User: The target is the retrovirus-related Pol polyprotein from transposon TNT 1-94 of Dendrobium, possibly just one domain of it.

Target sequence: MANVKTMVTIQLTPDNHLIWKSQLLKLFTANNFDGYLMGVVLKPQKHMLSANSSVVMNPLYTSWLLVDQHLASALYSTISPSLLPYVLNLETTHDIWLAIERRLQSTNRSRLLQLKNELHQLQLGDQTMF

Starting nanobody sequence: QVQLVESGGGLVRTGGSLRLSCAASGSTSGIAFFKWYRQAPGLQREWIATIYSSGFPIYASSVEGRFTGSRENEETVYLYLNNLEPEDTAVYYCEVLIRGRGQSYWGQGTQVTVSS

Predicted structure:
């Protein structure tokens, strides 16, 4: 399995969310892991019925979990200590991603609004900068 | 189920611009992202852009700075192709990925031809 952890060089802080996000998403997309990140590749049921009707561990669940655990570890390694308390104890890569987005979206919106107001006063008229 | 229609392709001179669109219809609740690909004759399909449900885009290095993705609404995205070169000649495909489906959905493609 590719070591995604070593390919992300920026640690997430409140000030660099957009740059970190772009780098992370490109790396996950290049390695075909973006479906885990975005919740498209769903966690399989943990147990299944065997041919003899006994309940056994689903091997698809085991395979999924190994991949997702590596991705979650890589994602955590990119998060600065100041932000870790808001994302600790989350189980899946998708859950960690959602928590980061919820936490940091308001900060980015405030900066975006400031930039849009500056552009509007310059009469540039284009609102598609982001 | 889910149908995707790409449109906006055509013939354009070097340096020209086009706007491609990708529209999803049917059972479209829960779209996670749209992806744009292209396939030139005799080459493998190449990922070029992803547009997330939030509207946030990412690009392959081959098109960054020239192509711009945007989201019109939950079921429709655009790809603006600027400063087109003959090497951009390809069929452009859209793929949508929906949470909980375990599969993605593809359109038929739209041809972009850039003449010198």

The structures and binding effects here are all computed predictions, so experiments might show something different.

What happens with R99Q, in the nanobody's CDR3?

Advisor: R99Q scores below the starting design, which stays as the template. The binder's R99 hydrogen-bonds to the backbone of target M38, whereas the mutant has no reliable predicted placement on the target. Glutamine can donate hydrogen bonds too, but it may lack the reach needed here.

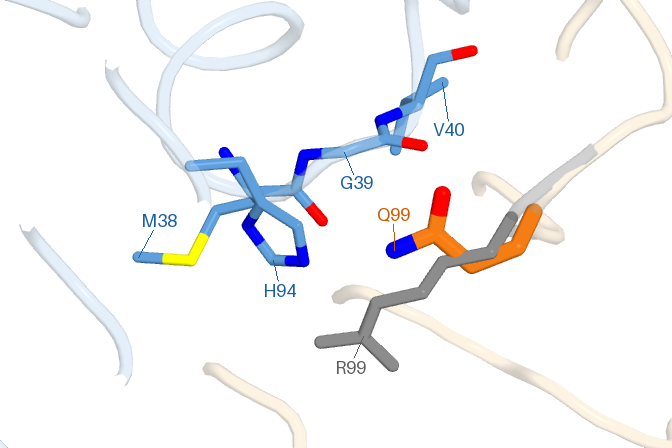
R99Q is laid onto the template's pose, with the old side chain in gray, the new one in orange and target M38, G39, V40 and H94 in blue. These views use one predicted model apiece and draw its polar contacts as dashes; the text goes by what most predictions agree on, which may be fewer bonds.

User: What about I98L, next door?

Advisor: This mutant scores above the template and takes its place. Either side chain only grazes target V40, but the pose shifts. The binder's G100 gains backbone-to-backbone hydrogen bonds with target V40 and L42, and its A32 settles against V40, while its F56 loses contact with target S22 and L25. Any benefit of leucine therefore seems indirect, perhaps through how CDR3 sits.

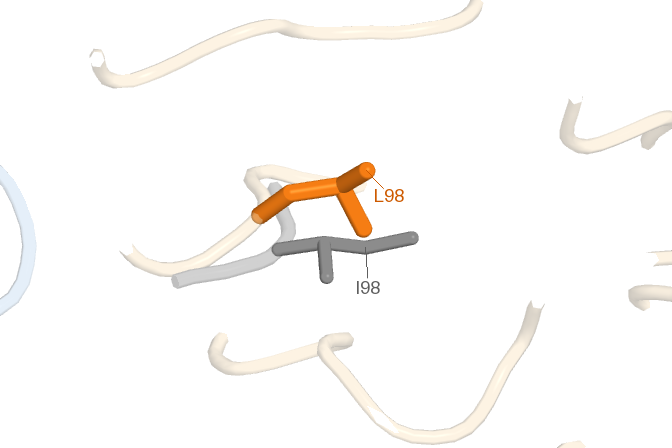
I98L is shown with the old binder laid onto the new pose and no target residue near enough to draw.

User: How does G100R do in the same loop?

Advisor: It scores far below the template. The binder's G100 bonds through its backbone to V40 and L42 in a target loop, and with arginine no convincing complex emerges. Glycine has no side chain and adopts backbone angles that other residues resist, which may be what permits this close approach.

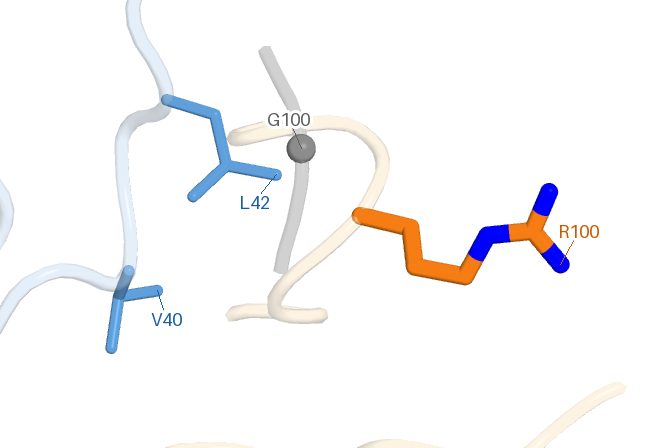
G100R is overlaid on the template's pose beside target V40 and L42.

User: And F34M, in CDR1?

Advisor: F34M scores about level with the template and is not kept. Neither phenylalanine nor methionine at this binder position touches the target steadily. Elsewhere, the binder's I58 gains contact with target T29 and its Y52 loses contact with target M38, with no clear net effect.

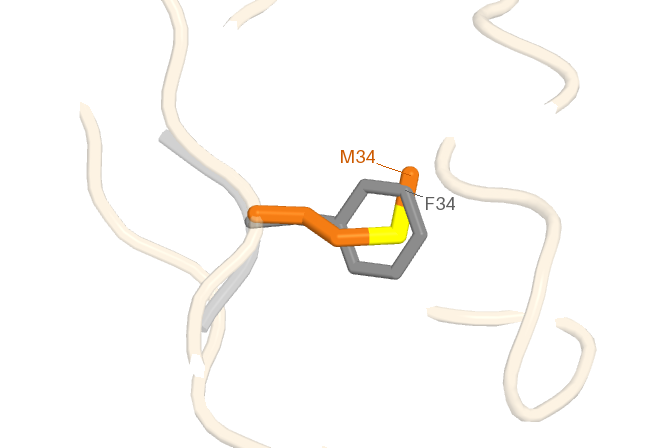
F34M is shown with no target residue within drawing distance.

User: What does Y52F do in CDR2?

Advisor: The mutant scores below the template, so tyrosine stays. Both rings rest against the hydrophobic target residues L25 and M38, and the contacts don't explain the drop. The swap removes only a hydroxyl, which suggests that this group matters even without an evident partner.

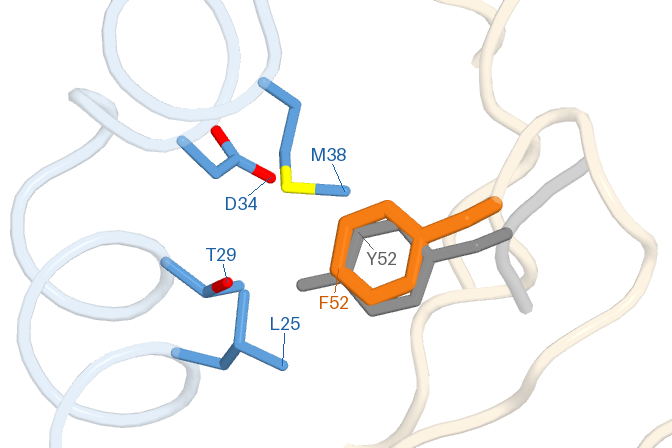
Y52F appears among target L25, T29, D34 and M38.

User: Suppose S54D and P57V in CDR2 come together with L98I in CDR3.

Advisor: Together they score above the template, and all are carried forward, returning position 98 to its original isoleucine. The binder's S54 has no stable contact, but D54 forms a salt bridge with target K21, although it also lies near the like-charged target E101. Binder position 57 makes no steady contact either way, and position 98 still just brushes target V40.

The pose shifts, too. The binder's F56 gains contact with target L18, S22 and L25, while its A32 leaves target V40 and its G100 loses the bond to target L42. The salt bridge and better-seated ring are plausible reasons for the gain, but no swap can be credited alone.

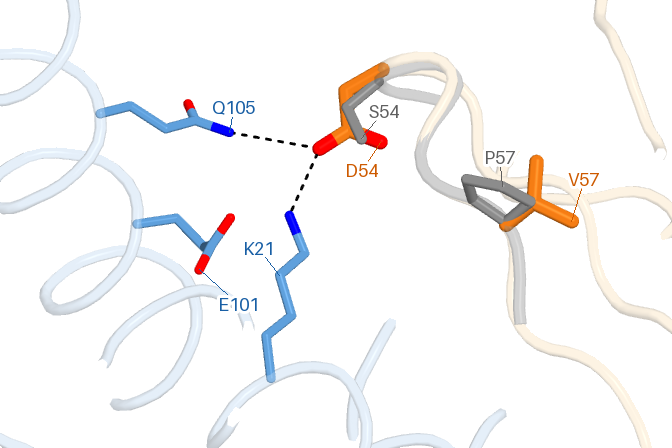
S54D and P57V are shown with target K21, E101 and Q105, the old binder laid onto the new pose.

User: What comes of combining Y52R, Y59R and G102A?

Advisor: That combination scores far below the template. Before the swaps, the binder's Y52 lies against target L25 and M38, its Y59 skims target K26, and its G102 shares a backbone hydrogen bond with target V40. Afterward the binder cannot be placed with confidence. Putting a charge on the hydrophobic patch could be responsible, though this mutant cannot separate the effects.

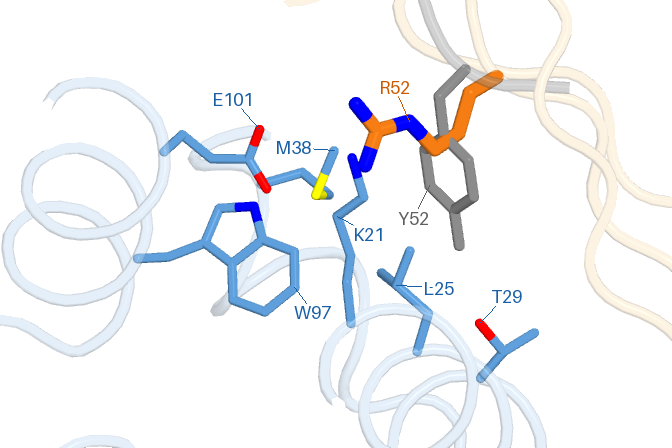
Y52R is drawn with target K21, L25, T29, M38, W97 and E101.

User: How about Y59H, G100T and G102H?

Advisor: This mutant scores far below the template. In the binder, H59 grazes target K26 just as tyrosine does. T100 loses glycine's backbone bonds to target G39 and V40, and H102 trades a backbone bond with V40 for contact with target L42. The binder's F33 also comes away from target D34, M38 and V40. Replacing the glycines may disturb both CDR3 and neighboring CDR1, but no swap is isolated.

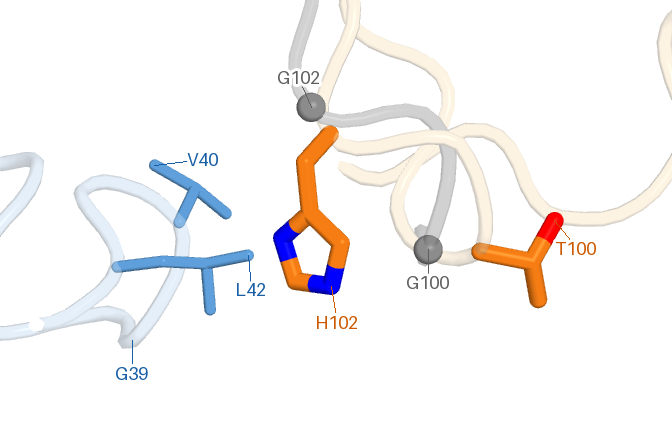
G102H and G100T are shown near target G39, V40 and L42, with the old binder laid onto the new pose.

User: Where do Y52I, L97W and I98V land?

Advisor: They score below the template. The binder's I52 keeps tyrosine's contact with target M38 but no longer reaches L25. Its W97 leans on target V40 as leucine does, and its V98 remains at the fringe of that residue. Backbone bonds also disappear between binder G100 and target G39, and between binder G102 and target V40. Either the reduced hydrophobic coverage or the looser loop pairing could account for the decline.

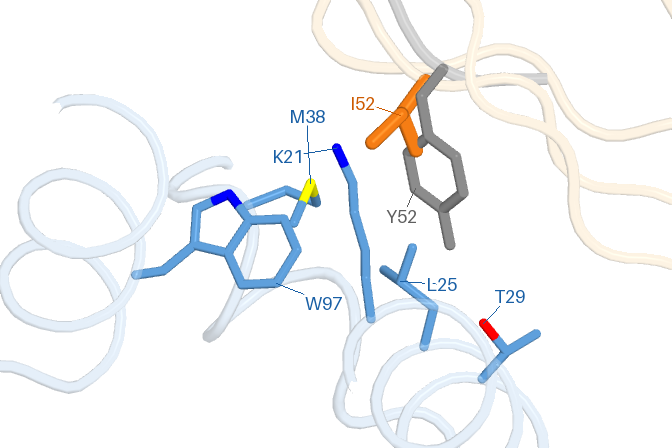
Y52I is seen with target K21, L25, T29, M38 and W97.

User: What does Y52R do by itself?

Advisor: Alone, it scores far below the template. The ring that covers target L25 and M38 is gone, and no dependable pose is predicted. This swap could thus explain the earlier triple mutant containing it, without showing that its companions are harmless. A flexible, charged side chain probably suits this greasy patch poorly, especially near the positive target K21.

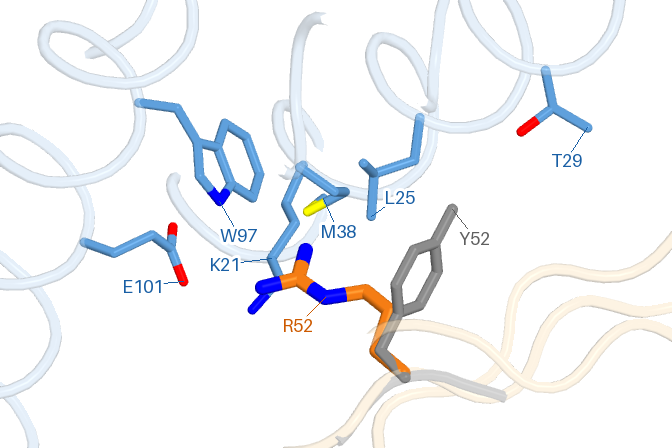
Y52R is laid onto the template's pose among target K21, L25, T29, M38, W97 and E101.

User: And F56L, also in CDR2?

Advisor: F56L scores far below the template. The binder's F56 spreads across L18, K21, S22 and L25 on a target helix, whereas leucine reaches only K21. Binder Y52 gains a hydrogen bond to target D34, but binder G102 loses its backbone bond to target V40. Hydrophobicity alone appears insufficient, and the broad face of the ring likely matters.

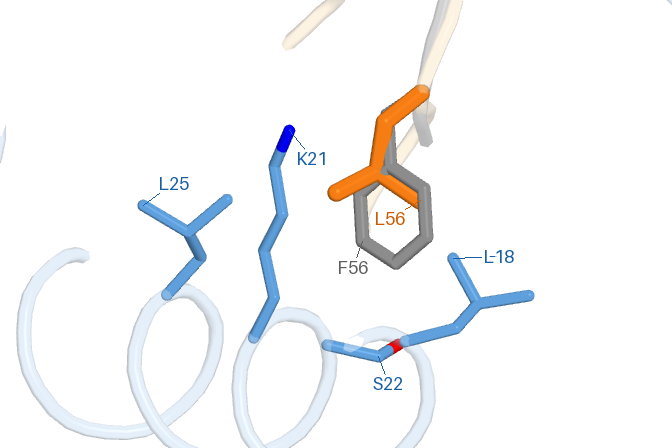
F56L is shown beside target L18, K21, S22 and L25.

User: What if D54S, F56L and G100L are made together?

Advisor: The result scores far below the template. These swaps alter the binder's salt bridge partner for target K21, its ring on the target helix and its glycine bonded to target G39 and V40. The mutant's placement is too uncertain to describe new contacts. Since F56L alone causes a large drop, the contributions of the other swaps are unclear.

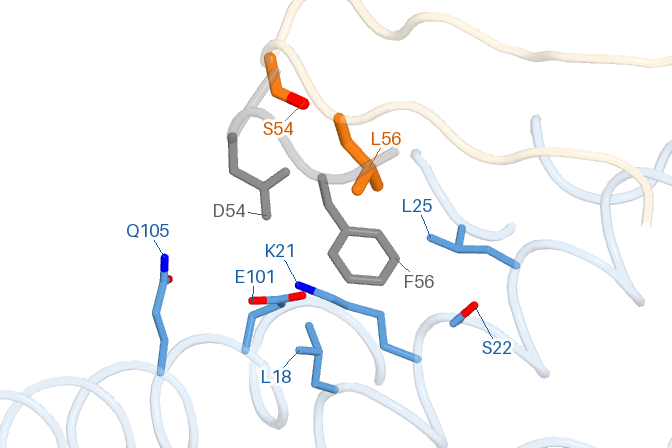
F56L and D54S appear with target L18, K21, S22, L25, E101 and Q105.

User: How does CDR3 respond to G100M, G102L and Q103V?

Advisor: With these swaps the design scores far below the template. Both binder glycines make backbone bonds to the target loop around V40, while binder Q103 has no lasting contact. No trustworthy pose emerges for the mutant. Added bulk at the glycines is the likelier cause, though an effect of Q103V cannot be excluded.

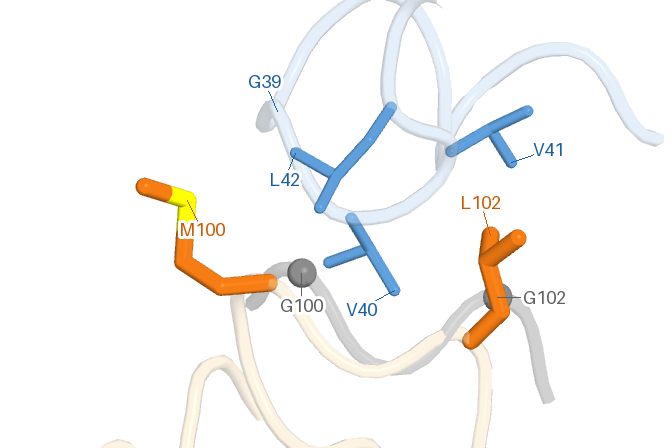
G100M and G102L are drawn with target G39, V40, V41 and L42.

User: What is the outcome for F56N?

Advisor: It scores far below the template. A small polar side chain replaces the ring covering target L18, K21, S22 and L25, and the prediction no longer settles on a clear complex. Taken with F56L, this suggests that the helix needs a large, flat, nonpolar partner.

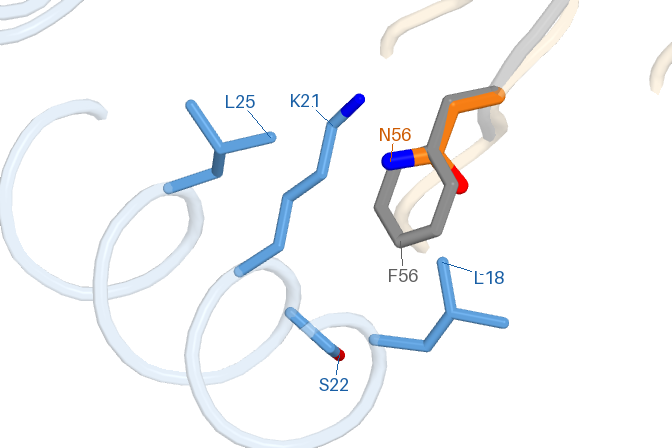
F56N is overlaid on the template's pose next to target L18, K21, S22 and L25.

User: What about F33L and K35Q in CDR1, along with D54N?

Advisor: This set scores far below the template. In the template, the binder's F33 nestles against target D34, M38 and V40, while its K35 and D54 form salt bridges with target D34 and K21, respectively. The mutant docks differently: its L33 meets target L25, its Q35 brushes target K21 and L25, and its N54 touches target V40 and bonds to the backbone of target M38. The ring and charge pairs may together set the binder's orientation, but their separate roles are unresolved.

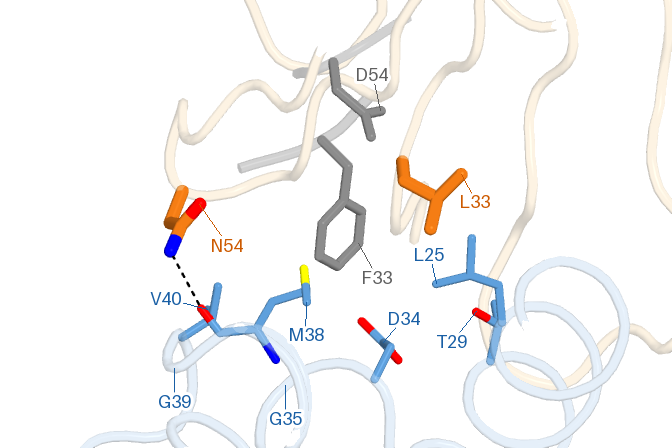
F33L and D54N are shown with target L25, T29, D34, G35, M38, G39 and V40.

User: How does G102L fare on its own?

Advisor: G102L scores below the template. Glycine's backbone bond to target V40 is lost, and leucine finds no steady contact in return. Binder G100 also loses its bond to target G39, and binder F56 slips off target L18. A side chain here may distort the loop. The drop is smaller than with G100M and Q103V added, suggesting that one or both cost something further.

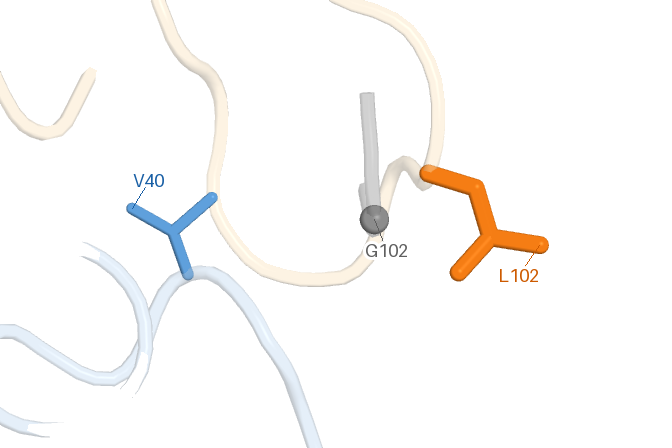
G102L is pictured with target V40.

User: And F33Y, in CDR1?

Advisor: F33Y scores above the template and is kept. Tyrosine preserves the ring's contacts with target D34, M38 and V40, and adds hydrogen bonds to D34 and the backbone of target G35. The site offers polar partners beside a hydrophobic surface, so the hydroxyl probably improves predicted binding by reaching them without sacrificing the ring's fit.

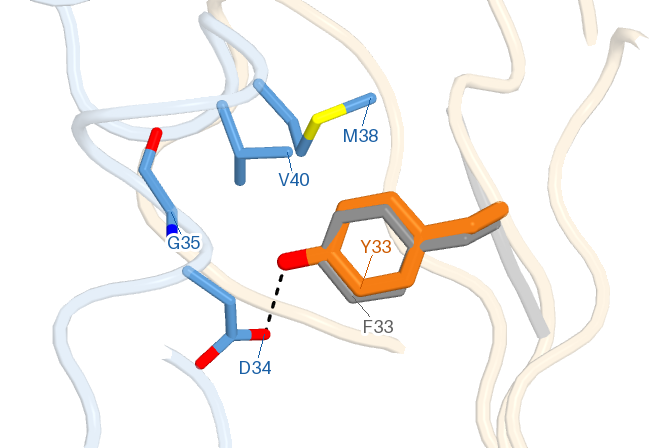
F33Y is shown among target D34, G35, M38 and V40.

User: Which design is best overall?

Advisor: The nanobody carrying F33Y, S54D and P57V, which scores far above the starting design and has a confidently predicted interface.

Its sequence is: QVQLVESGGGLVRTGGSLRLSCAASGSTSGIAYFKWYRQAPGLQREWIATIYSDGFVIYASSVEGRFTGSRENEETVYLYLNNLEPEDTAVYYCEVLIRGRGQSYWGQGTQVTVSS

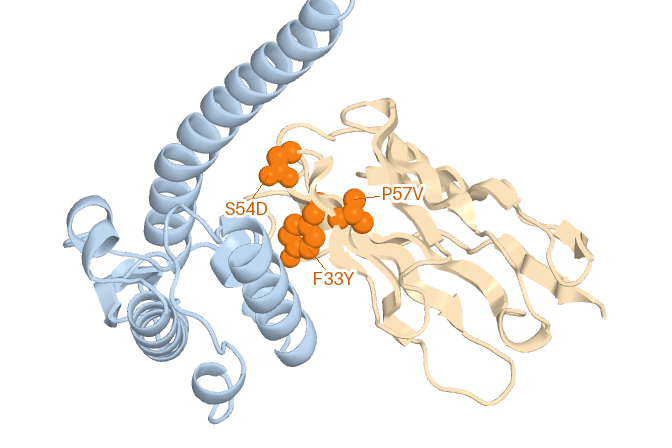
The whole final complex is shown with the target in pale blue, the binder in pale orange and the side chains changed by F33Y, S54D and P57V as orange spheres.

User: What does this target want from a binder?

Advisor: The predictions favor an aromatic core. The binder's Y33 covers target D34, M38 and V40 while making hydrogen bonds, its Y52 spans target L25 and M38, and its F56 lies along the helix face from target L18 to L25. Nonpolar support comes from binder W47 on target T29, I58 on target L25 and K26, and L97 on target V40.

Around that core they favor complementary charges, pairing binder K35 with target D34, binder D54 with target K21 and binder E64 with target K26, though none of these pairs is tested alone. In CDR3 they favor arginine at 99, which ends up against target G39, and glycines at 100 and 102, whose backbones bond to the target loop at G39 and V40.

They disfavor smaller or polar replacements for the binder's F56, a positive charge or loss of the hydroxyl at Y52, shortening R99 to glutamine, and bulky side chains at G100 or G102.